Substitutions in a minibinder against a DUF3168 domain-containing protein

Target sequence: MAVGLQKLVRRALLSRLKADAALTALVPAASINPPGAPAWPFIVLRAPVTQRLKAACVNGGQGSWDVHAFAGPRLSGGAVVETAEDHAGSIGAAIETALADNWLALPAGSRARIRLSDIRLLTDGDPDHYHWFCQCNWRVLSA

Starting binder: MKTYDDLSPRQKRRFRELLREHEGDNSAETFVQIEKSLGLTIYEAAVAASQYENKFFGDDDDDDQ

Predicted structure:
Amino acid sequence: MAVGLQKLVRRALLSRLKADAALTALVPAASINPPGAPAWPFIVLRAPVTQRLKAACVNGGQGSWDVHAFAGPRLSGGAVVETAEDHAGSIGAAIETALADNWLALPAGSRARIRLSDIRLLTDGDPDHYHWFCQCNWRVLSA
Amino acid sequence: MKTYDDLSPRQKRRFRELLREHEGDNSAETFVQIEKSLGLTIYEAAVAASQYENKFFGDDDDDDQ
């Protein structure tokens, strides 16, 4: 049950992100969890735990999805118009806004409650690219 | 950029071992371990992990409709 919910929540998260106009103006929908080698900037989801998800004390489940965004400097006409740090930060802010509604619609009228935590902006040892990270915690309660 | 499918079979086995060994860890930290062991950049590790996991969680295959 919790593994199936992890998949449904993943789909709902991606749908929310790809549908958000402000975010997709910064990171095209094709670069959100792309199937192949991405263009910069891009977003990927990562499942930190697949086997240790615990159900709440009611029928349902809980877990998390990690959200990673990567950006270099933003260019216009070949000139840097935004640093990598500001570019990745702007993308991260757009992700937070896109997920500000704490409810994700799931199939059959179900909903997942989400909360973002552990938000970080990292260099990963490469000052020309910045890495925005957060943990998207989710919880689904049975009707 | 190197992707999961560009890895040799030996590299793929080590990549999967690292994901298993670090299940439950902060995923940014897991990518650091992949960088150290396989020479991938952090963003290559992130892309490769996402591609690998899409095989289990993904619904983006149009052929399945």
């Amino acid at each position: 049950m919790a593994v199936g919910l992890q998949k449904l929540v993943r789909r709902a998260l991606l749908s929310r992100l790809k549908a958000d106009a402000a975010l997709t103006a910064l990171v095209p929908a094709a670069s959100i969890n792309p199937p192949g080698a991405p263009a910069w900037p891009f977003i990927v989801l990562r499942a930190p735990v697949t086997q240790r998800l615990k159900a709440a004390c009611v029928n349902g489940g809980q877990g998390s999805w990690d959200v990673h965004a990567f950006a270099g400097p933003r260019l216009s006409g070949g000139a840097v118009v935004e640093t990598a740090e500001d570019h990745a930060g702007s993308i991260g802010a757009a992700i937070e806004t896109a997920l500000a509604d704490n409810w994700l619609a799931l199939p059959a009228g179900s909903r997942a409650r989400i909360r973002l935590s552990d938000i970080r902006l990292l260099t990963d040892g490469d000052p020309d690219h910045y890495h925005w990270f957060c943990q998207c915690n989710w919880r689904v309660l049975s009707a | 950029m190197k992707t999961y499918d560009d890895l040799s079979p030996r590299q793929k086995r080590r990549f999967r071992e690292l994901l298993r060994e670090h299940e439950g860890d902060n995923s940014a930290e897991t990518f650091v371990q992949i960088e150290k062991s396989l020479g991938l950049t952090i963003y290559e590790a992130a892309v490769a992990a996402s591609q690998y996991e899409n095989k289990f969680f993904g619904d983006d295959d149009d052929d399945d409709q």

Nothing was measured at the bench; all structures and effects on binding are model predictions.

The first variant was Q51H, in the binder's third helix, where the glutamine hydrogen-bonded to the backbone of target P35. One would expect this variant to bind about as tightly as the parent, the best design so far. Histidine hydrogen-bonded to the target backbone from P34 to G36, but binder E23 and N54 each lost a hydrogen bond, perhaps cancelling the gain. The starting design remained the parent.

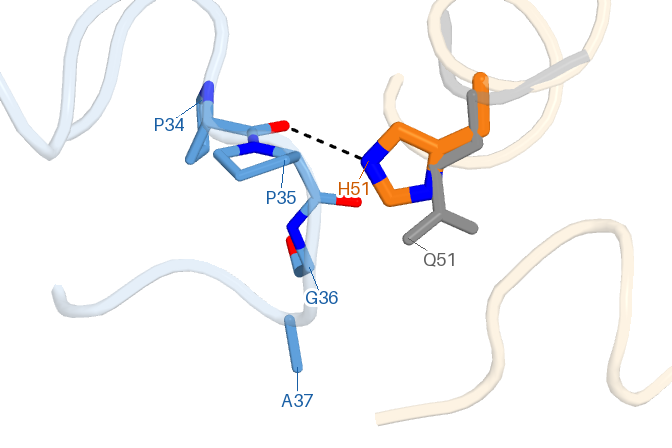
Q51H beside target P34 to A37, with the old side chain gray, the new one orange and target residues blue. In every panel, a dashed line is a polar contact in that particular model; the text goes by what most predictions agree on, which may be fewer bonds.

S27N changed a second-helix serine that lay against target R46 and D66 and hydrogen-bonded to D66 and H68. The predicted interaction was weakened. The complex could not be modelled reliably, but asparagine may be too large for this polar spot.

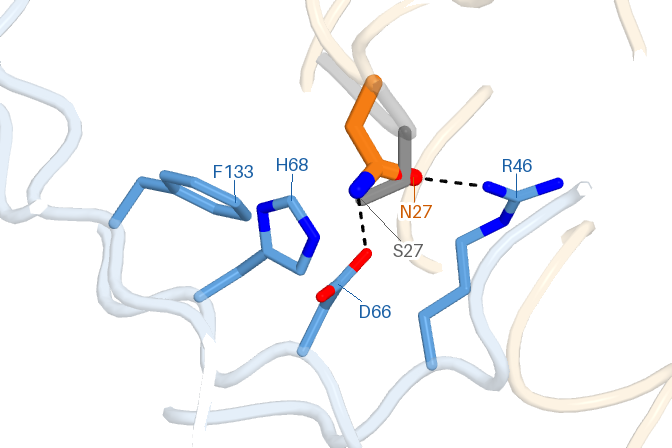
S27N with target R46, D66, H68 and F133.

F57Y altered a third-helix ring resting on target Q6, K7, R10, A47 and W65. It made for an essentially unchanged binder in the prediction. Tyrosine kept all those contacts except R10, suggesting that the site accepts either ring. The parent kept phenylalanine.

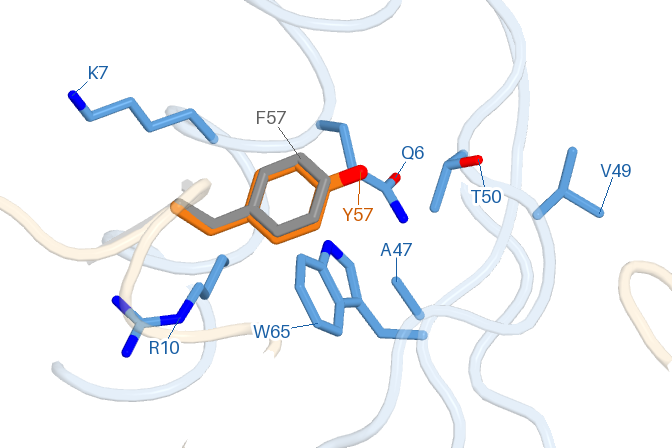
F57Y with target Q6, K7, R10, A47 and W65.

E53L replaced a third-helix glutamate that formed a salt bridge with target R46 and hydrogen-bonded to the backbone of A47. Predicted binding went down. Leucine leaned on target R46 and W65 but could make neither polar bond, which probably explains the drop.

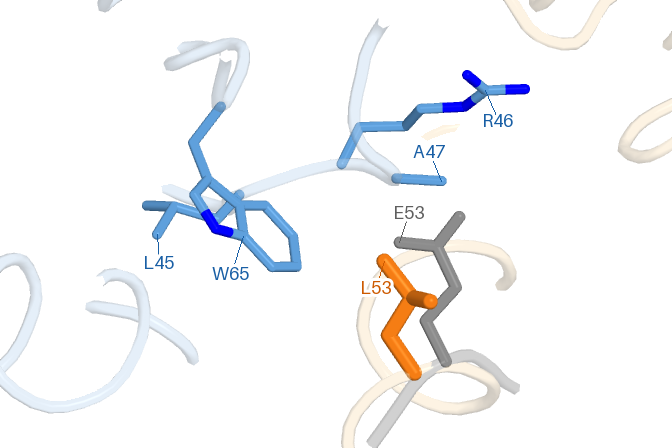
E53L with target L45, R46, A47 and W65.

In L19N+D59M, the first-helix leucine had grazed target R46, and the loop aspartate had formed a salt bridge with target R11. The variant looked like a worse binder than the parent in the model. Asparagine hydrogen-bonded to target R46 and methionine lay along K7, R10 and R11, while binder N26 lost its bond to target D118. Giving up an acid beside that basic patch may have hurt, though neither substitution was tested alone.

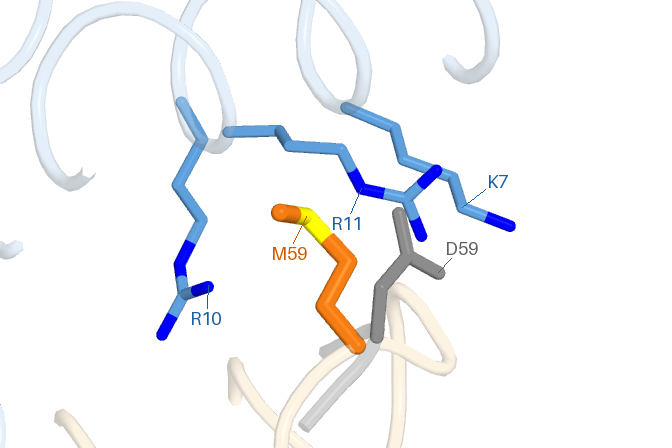
D59M with target K7, R10 and R11.

V47F enlarged a third-helix valine that touched target P38 and F42. One would expect roughly the parent's affinity. The ring spread over target P34 and G36 to P38 but gave up F42, apparently trading one contact surface for another. Valine stayed.

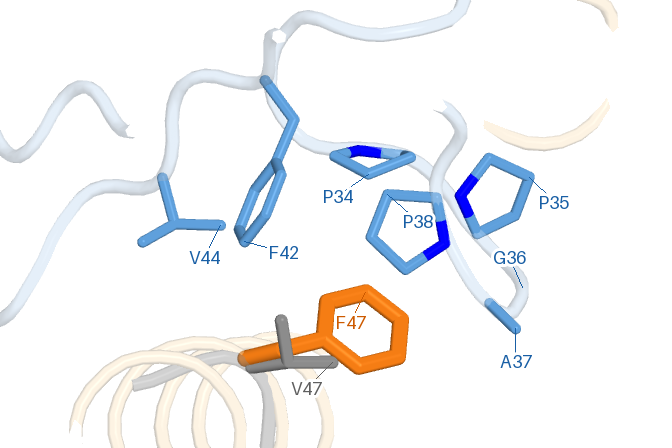
V47F with target P34 to P38, F42 and V44.

E53R reversed the charge of the glutamate paired with target R46. In the model, the interaction was weakened. The new arginine only brushed target A47 and V49, and the salt bridge was gone. As with leucine, losing the acid was the likely cost, perhaps compounded by repulsion from R46.

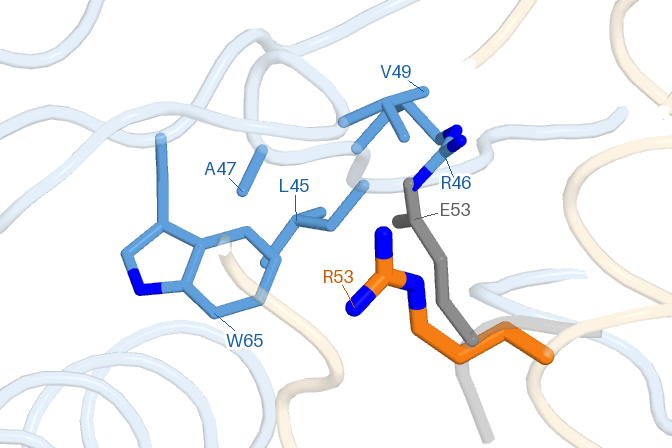
E53R with target R46, A47, V49 and W65.

E23D+I42G shortened a loop glutamate that hydrogen-bonded to target T50 and the backbone of T50 and Q51, and removed a third-helix side chain resting on target D124. The pair made for a much worse predicted binder. No dependable bound arrangement emerged. Aspartate might fall short of its partners, and glycine might loosen the helix, but the two effects could not be separated.

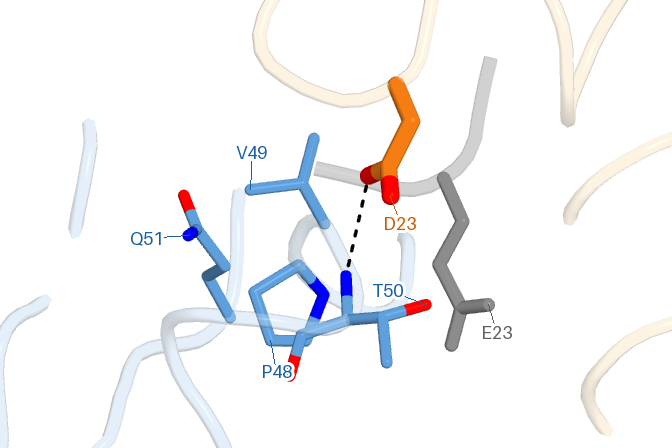
E23D with target P48, V49, T50 and Q51.

S27T+F57L changed both the serine bonded to target D66 and H68 and the ring lying between the target's K7 and W65. Computed binding fell. The binder's placement was uncertain, so the cause was too: threonine's extra methyl could crowd its site, or leucine could cover less surface than a ring.

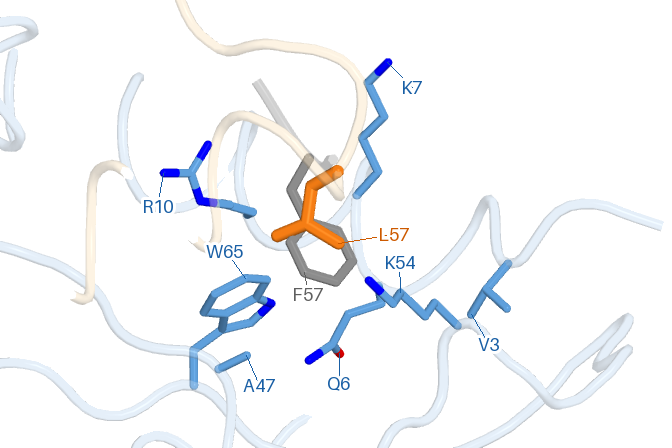
F57L with target Q6, K7, R10, A47 and W65.

A28G trimmed a second-helix alanine that lightly touched target H68, L122 and H131. This looked like a worse binder than the parent in the prediction. Glycine made no lasting contact, and the backbone hydrogen bond between binder G24 and target P48 disappeared. Less nonpolar surface and a more flexible helix were plausible causes.

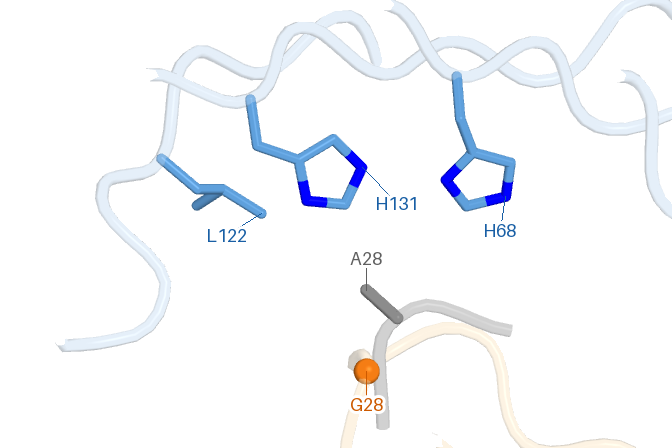
A28G with target H68, L122 and H131.

F31P+A46R replaced a second-helix ring lying on target R46 and H68 and a third-helix alanine touching target F70. One would expect this variant to bind far more weakly than the parent. The model found no convincing complex. Proline tends to disrupt helices, and the new arginine put bulk and positive charge near the target's own R46; either could have been responsible.

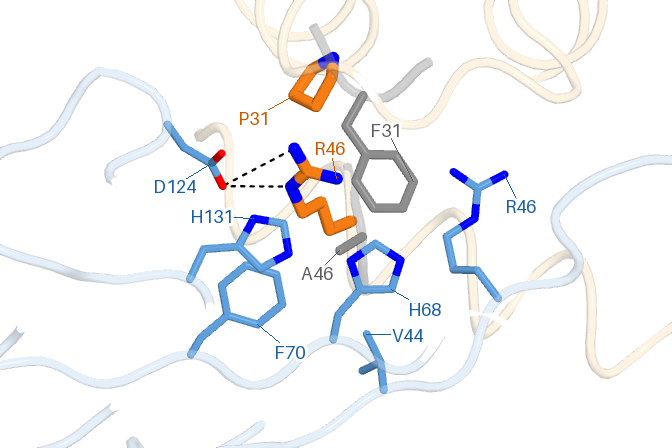
F31P+A46R with target V44, R46, H68, F70, D124 and H131.

E23M+A28G changed the glutamate bonded to target T50 and Q51, along with the alanine near target L122. The predicted interaction was greatly weakened, and the binding geometry was unresolved. Since A28G alone had cost less, E23M probably added to the damage, as methionine cannot reproduce the carboxylate's hydrogen bonds.

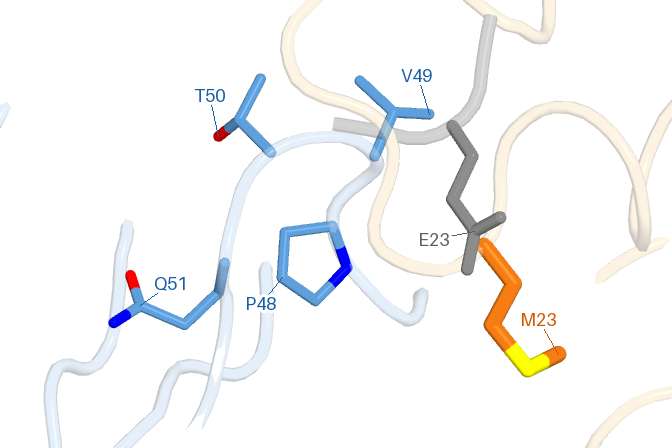
E23M with target P48, V49, T50 and Q51.

S27H put a ring in place of the serine bonded to target D66 and H68. It made for a much worse binder by prediction, again without a trustworthy bound structure. Together with the asparagine and threonine variants, this suggested room for only a very small side chain.

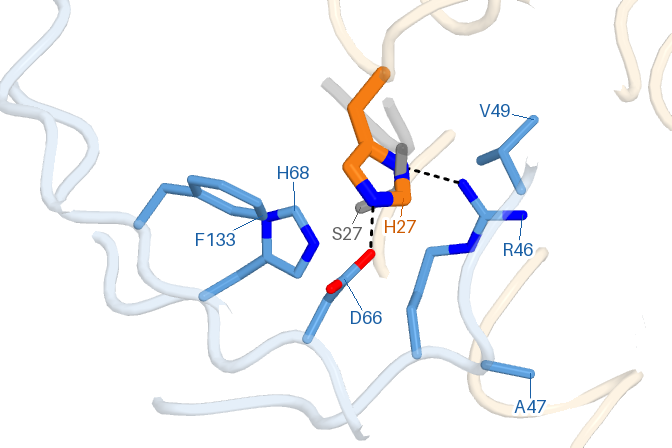
S27H with target R46, D66, H68 and F133.

E53L+D60S again removed the acid paired with target R46, and also changed a tail aspartate that had no regular target contact. Predicted binding declined. Serine hydrogen-bonded to target K7 and leucine again lay on R46 and W65, but the added bond apparently could not make up for the missing salt bridge.

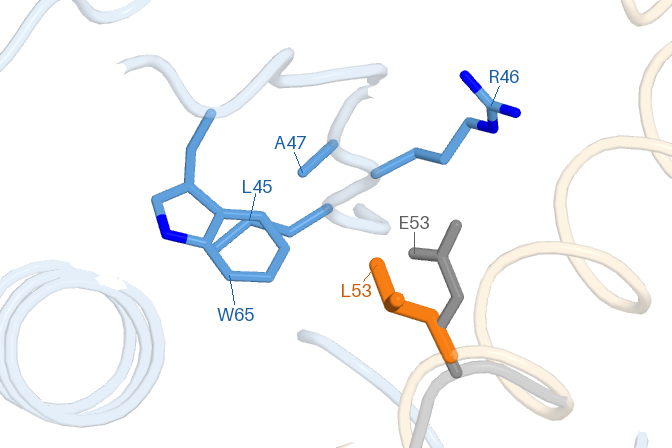
E53L with target L45, R46, A47 and W65.

A46M lengthened the binder alanine that touched target F70. In the model it looked like a worse binder than the parent. Methionine reached target R46 and H68 as well as F70, yet binder E23, G24 and N26 each lost a hydrogen bond. The extra bulk may have nudged that loop out of position.

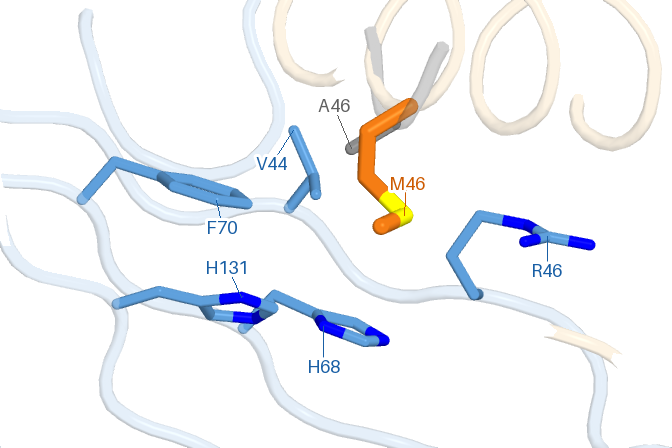
A46M with target V44, R46, H68, F70 and H131.

E53D shortened the glutamate that bonded to target R46 and the A47 backbone. One would expect this variant to bind more tightly than the parent. Aspartate kept both bonds and also touched target W65. Binder L19 and A49 settled against target R46, and binder S50 hydrogen-bonded to the target's L45 backbone, although binder G24 lost its backbone bond. The shorter acid probably allowed a snugger fit while preserving the charge pair. This variant became the parent.

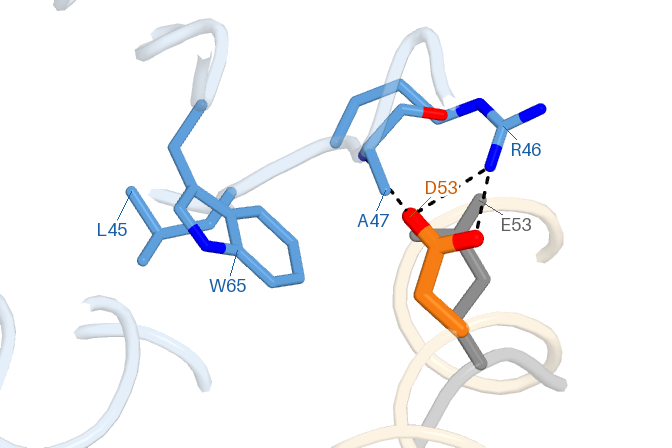
E53D with target L45, R46, A47 and W65.

D5A+A28I, made on the E53D parent, changed a loop aspartate with no persistent target contact and the alanine that grazed target H68, L122 and H131. The predicted interaction was strengthened. Isoleucine packed against target L122, H131 and F133, the bond from binder G24 to target P48 returned, and binder A5 stayed off the interface. Filling that largely nonpolar patch was the likelier cause, consistent with the loss from glycine, though A28I was never tested alone. Both substitutions were kept.

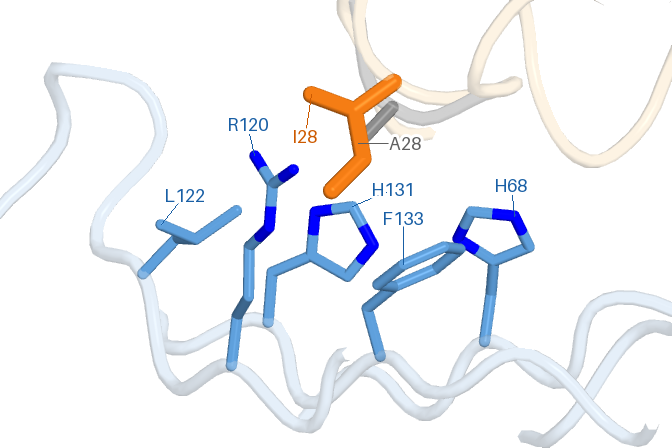
A28I with target H68, R120, L122, H131 and F133.

The best design overall was D5A+A28I+E53D, predicted to bind far better than the starting design.

Final binder: MKTYADLSPRQKRRFRELLREHEGDNSIETFVQIEKSLGLTIYEAAVAASQYDNKFFGDDDDDDQ

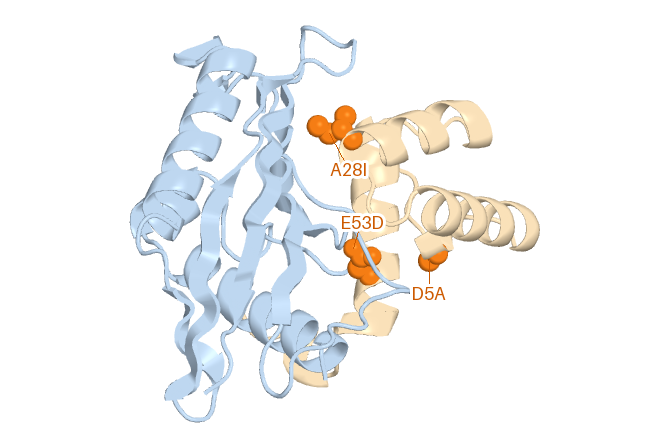
The whole final complex, with the target pale blue, the binder pale orange and side chains that differ from the start as orange spheres.

For this target, the predictions favor a close fit around its R46. At binder position 53 they favor an acid, aspartate over glutamate, and disfavor leucine or arginine. They favor a small serine at 27 to bond with target D66 and H68, and alanine over methionine at 46, so added bulk is best avoided at both. Binder position 28 seems to reward a larger hydrophobic side chain, such as isoleucine, against target L122, H131 and F133, and fared poorly as glycine.

Either phenylalanine or tyrosine suited binder position 57, while 47 and 51 each tolerated the one substitution tried. On weaker evidence from paired substitutions, the predictions also favor keeping binder E23 for target T50 and Q51, F31 for target R46 and H68, and D59 for target R11, and keeping proline and glycine out of the interface helices.